User: The target is the Toprim domain of the 65 kDa protein from Zymomonas mobilis subsp. mobilis: YDLYIAESAIDAISVVGFLSPEKIKAGVKLLSTSGVRTSLTKTLRKIVEKASSVHIAYDWDAVGQRAASLLVGAIKAAFPTKKVENWLPP

The starting antibody Fv, numbered sequentially along each chain, is: VH: QVQLVQSGAEVKKPGASVKVSCKASGYDFEEYEMHWVRQAPGQGLEWMGYINPQYGITKYNEKFKGKATMTSDTSASTAYMELSSLRSDDTAVYYCARTGRRTLAMEYWGQGTTVTVSS VL: DIVMTQSPSTLSASVGDRVTITCKASQSIKTILAWYQQKPGKAPKLLISDASNLQSGVPSRFSGSGSGTEFTLTISSLQPDDFATYFCQQAMSTPPTFGQGTKLEIK

Model: All structures and effects discussed here are a structural model's predictions, plausible but untested by experiment.

User: What does light I32→L do?

Model: Light I32, in CDR-L1, has no assignable contacts, because the model cannot place the starting antibody reliably. The replacement ranks worse. Its placement is also uncertain, so contacts offer no explanation.

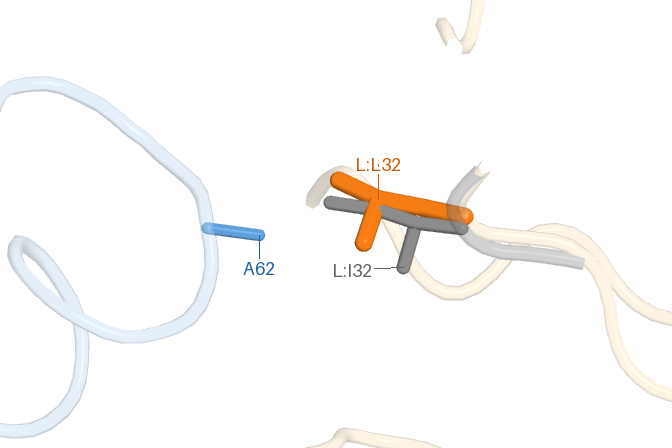
Light I32→L is shown near target A62, with the old side chain gray, the new one orange and the target blue. The close-ups each come from a single predicted structure, whose polar contacts are dashed; only those that persist from model to model count as bonds in the text.

User: And heavy R102→F?

Model: The partners of this CDR-H3 arginine are likewise unknown. The predicted effect is negative. The aromatic ring brings no dependable binding mode, and the start remains the current lead.

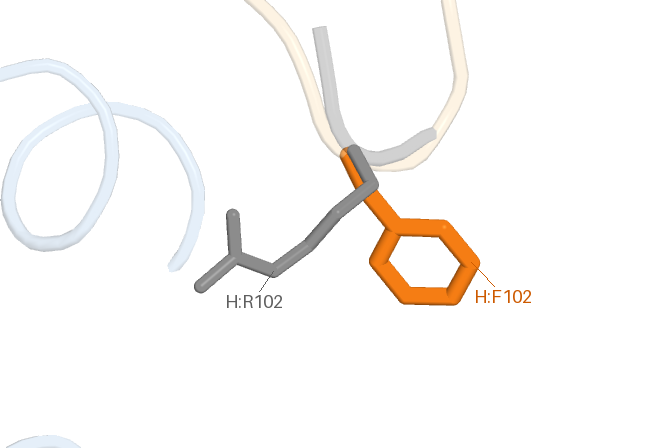
Heavy R102→F is shown with no target residue close enough to draw.

User: What about heavy L104→Y with light D50→M?

Model: These residues sit in CDR-H3 and CDR-L2, without established partners. Together, the replacements are predicted to be harmful. The complex stays unresolved, and neither can be blamed individually.

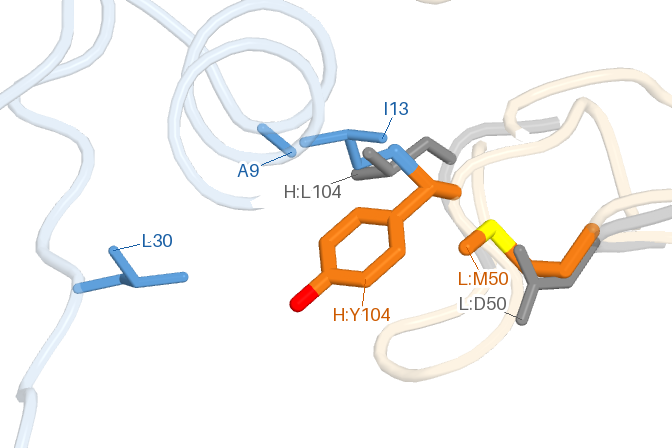
Heavy L104→Y and light D50→M appear with target A9, I13 and L30.

User: How does heavy R102→K fare?

Model: This keeps the charge of an arginine whose contacts are still undefined. By the model, the variant is less likely to bind. There is no trustworthy geometry to show why.

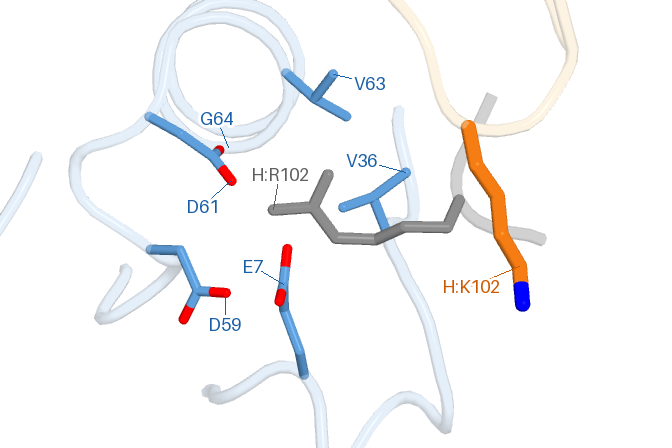
Heavy R102→K is drawn with target E7, V36, D59, D61 and V63.

User: What happens with heavy N52→V?

Model: Heavy N52 lies in CDR-H2, again without defined contacts. This step ranks far better and becomes the current lead. The antibody now has a credible placement, with heavy V52 resting against target T41. A small nonpolar side chain may suit the threonine's methyl group better than an amide, which is costly to bury without hydrogen bonds.

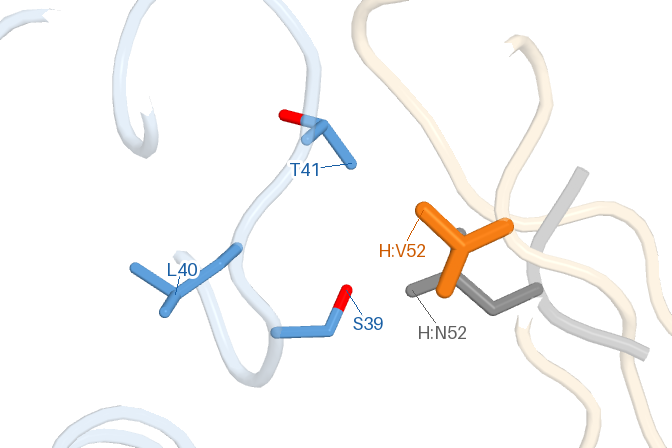
Heavy N52→V appears beside target S39, L40 and T41.

User: And heavy Y32→L?

Model: In the current lead, this CDR-H1 tyrosine lies against target R37. The predicted effect is strongly negative, and the placement becomes uncertain again. Leucine probably cannot reproduce the flat surface that an aromatic ring offers arginine.

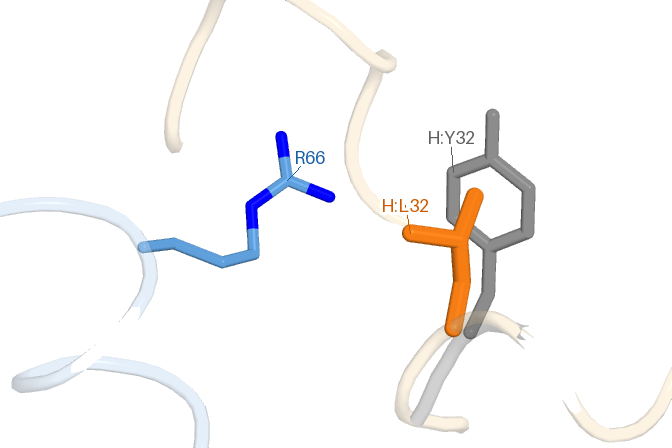
Heavy Y32→L is shown with target R66.

User: What about heavy R101→K together with heavy R102→K?

Model: Heavy R101 makes a backbone-to-backbone hydrogen bond with target V36. Heavy R102 contacts target E7 and V63 and forms salt bridges with E7, D59 and D61. The pair ranks worse. Heavy K101 keeps the backbone bond, but K102 only grazes target V63, and heavy E30 loses its backbone bond to target K42. The missing salt bridges are a plausible cause, though this step does not separate the replacements.

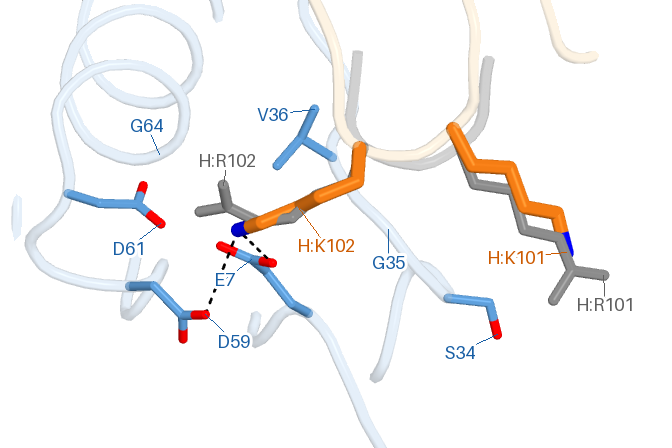
Heavy R101→K and R102→K appear with target E7, V36, D59 and D61.

User: What does heavy R101→L do?

Model: The arginine's contact is that main-chain bond to target V36. Replacing it is predicted to be harmless, ranking about level, so the current lead stays. Leucine makes the same bond, which likely explains the tolerance.

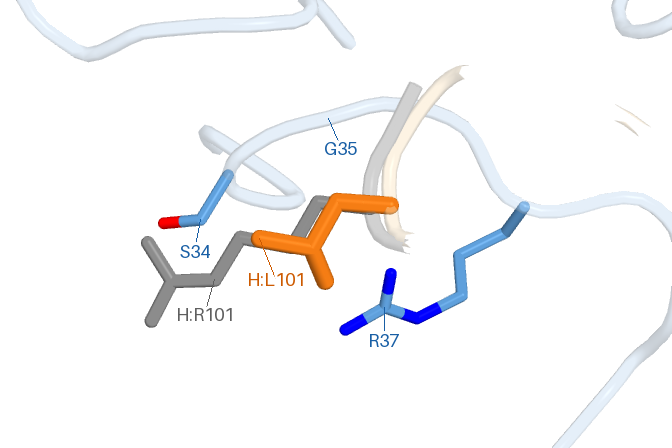
Heavy R101→L is drawn near target S34, G35 and R37.

User: And heavy R102→K alone, on the current lead?

Model: Here the arginine bridges target E7, D59 and D61 and touches V63. With lysine, the model finds binding much less likely and settles on no reliable placement. Charge alone seems insufficient: arginine's broad guanidinium group can engage several carboxylates more readily than lysine's single amine. The contacts do not explain why the double lysine variant suffers less.

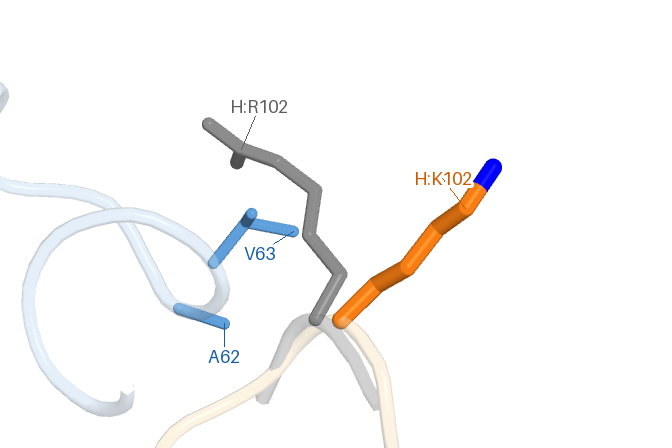
Heavy R102→K is shown with target A62 and V63.

User: How about heavy E31→S with light T31→Q?

Model: Heavy E31, in CDR-H1, makes several hydrogen bonds with target T41 and T43, while light T31, in CDR-L1, merely brushes target A62. The combination ranks far worse, leaving the binding mode in doubt. Serine may be too short to sustain the glutamate's network, but the light-chain replacement could also contribute.

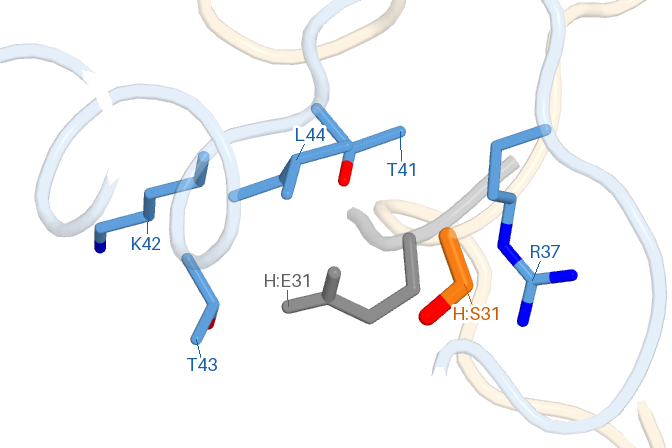
Heavy E31→S appears with target R37, T41, K42 and T43.

User: What happens with heavy E33→Y?

Model: This CDR-H1 glutamate hydrogen-bonds to target T38 and S39 and sits against S39. Tyrosine is predicted to be very harmful. The antibody docks differently, with the ring against target W60, L88 and P90 and a hydrogen bond to the L88 backbone. Presumably the bulky ring fits poorly at the original polar loop, and the new contacts do not compensate.

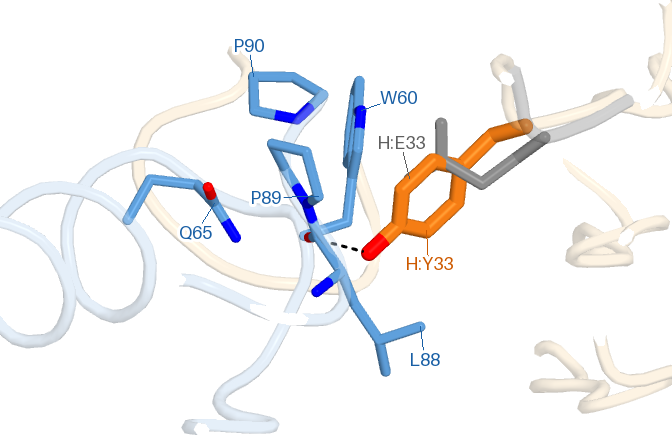
Heavy E33→Y is drawn with target W60, L88 and P90.

User: And heavy Q54→D?

Model: Heavy Q54, in CDR-H2, leans on target K42. The predicted effect is positive, and the replacement joins the current lead. Aspartate still touches K42, although heavy Y55 loses its packing and hydrogen bond there. A negative charge near the lysine may help, but no new salt bridge is modelled.

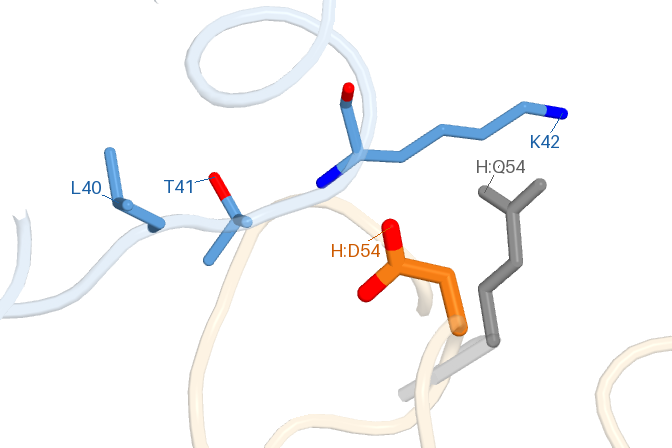
Heavy Q54→D appears beside target L40, T41 and K42.

User: What does heavy E30→R do?

Model: This CDR-H1 glutamate holds target K42 through a salt bridge, packing and a backbone hydrogen bond. Reversing its charge ranks far worse. Arginine only skims target T41. Heavy E31 shifts toward target R37, losing hydrogen bonds to T41 and T43, while heavy Y55 regains contact with target K42. Repulsion from that lysine probably displaces the loop.

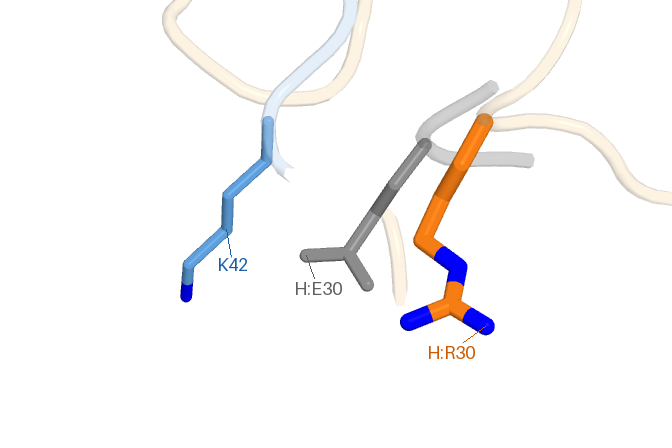
Heavy E30→R is shown with target K42.

User: What about heavy R101→K with light I32→L?

Model: In the current lead, heavy R101 bonds to the backbones of target V36 and S34 and rests on S34. Light I32 touches target A62 and R66. By the model, this variant is more likely to bind, and both replacements are carried forward. Heavy K101 retains only the V36 bond, while light L32 adds target V63 to its contacts. Fuller packing against that helix may be the benefit, but neither replacement is isolated here, and light I32→L alone ranks worse in the starting antibody.

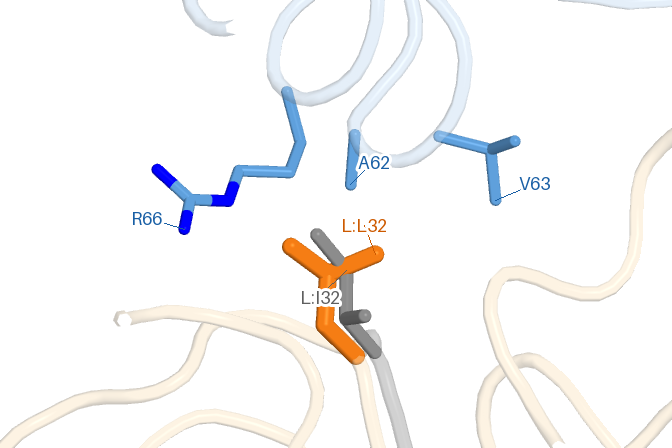
Light I32→L is drawn with target A62, V63 and R66.

User: And heavy E30→R with heavy E31→D?

Model: Heavy E30 pairs with target K42, and heavy E31 bonds to target T41 and T43. The predicted effect is negative. Heavy R30 makes only glancing contact with target T41 and K42, as heavy D31 does with target R37 and T41. Heavy Y55 recovers its K42 contacts, but heavy E33, heavy R102 and light K30 each lose some packing. Charge reversal and shorter reach may both loosen the fit.

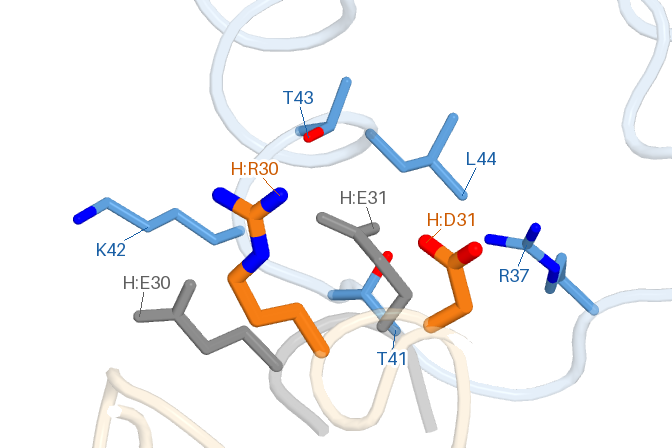
Heavy E30→R and E31→D appear with target R37, T41, K42 and T43.

User: Which design ranks best overall, and what does this target want?

Model: The best carries heavy N52→V, Q54→D and R101→K, plus light I32→L. It ranks far better than the start and has a confidently predicted interface: VH: QVQLVQSGAEVKKPGASVKVSCKASGYDFEEYEMHWVRQAPGQGLEWMGYIVPDYGITKYNEKFKGKATMTSDTSASTAYMELSSLRSDDTAVYYCARTGKRTLAMEYWGQGTTVTVSS VL: DIVMTQSPSTLSASVGDRVTITCKASQSIKTLLAWYQQKPGKAPKLLISDASNLQSGVPSRFSGSGSGTEFTLTISSLQPDDFATYFCQQAMSTPPTFGQGTKLEIK

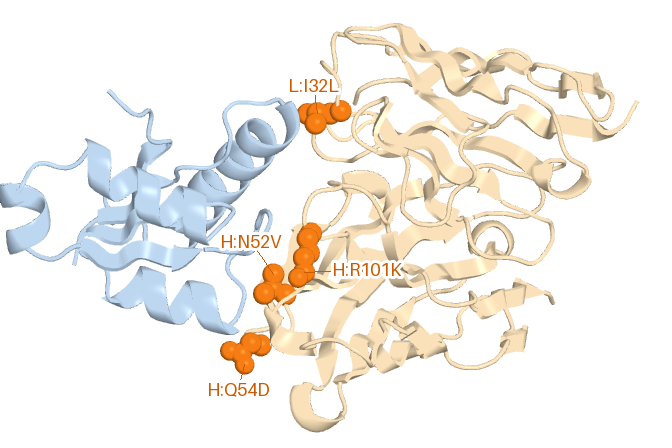
The whole complex shows the target in pale blue and the antibody in pale orange, with side chains that differ from the start as orange spheres.

The predictions favor acidic and polar contacts along target T38 to T43: heavy E30 and D54 beside K42, heavy E31 at T41 and T43, and heavy E33 at T38 and S39. They also favor a small nonpolar valine at heavy 52 against target T41, an aromatic ring at heavy 32 against target R37, and arginine at heavy 102 for the acidic cluster of target E7, D59 and D61.

Leucines at heavy 104 and light 32 cover the target helix around V63 and R66, though their individual value is less certain. Heavy 101 binds mainly through its backbone and appears tolerant. The changes to avoid, by the model, are a positive charge at heavy 30, a bulky ring at heavy 33, loss of the ring at heavy 32, even a conservative lysine at heavy 102, and probably a shorter side chain at heavy 31.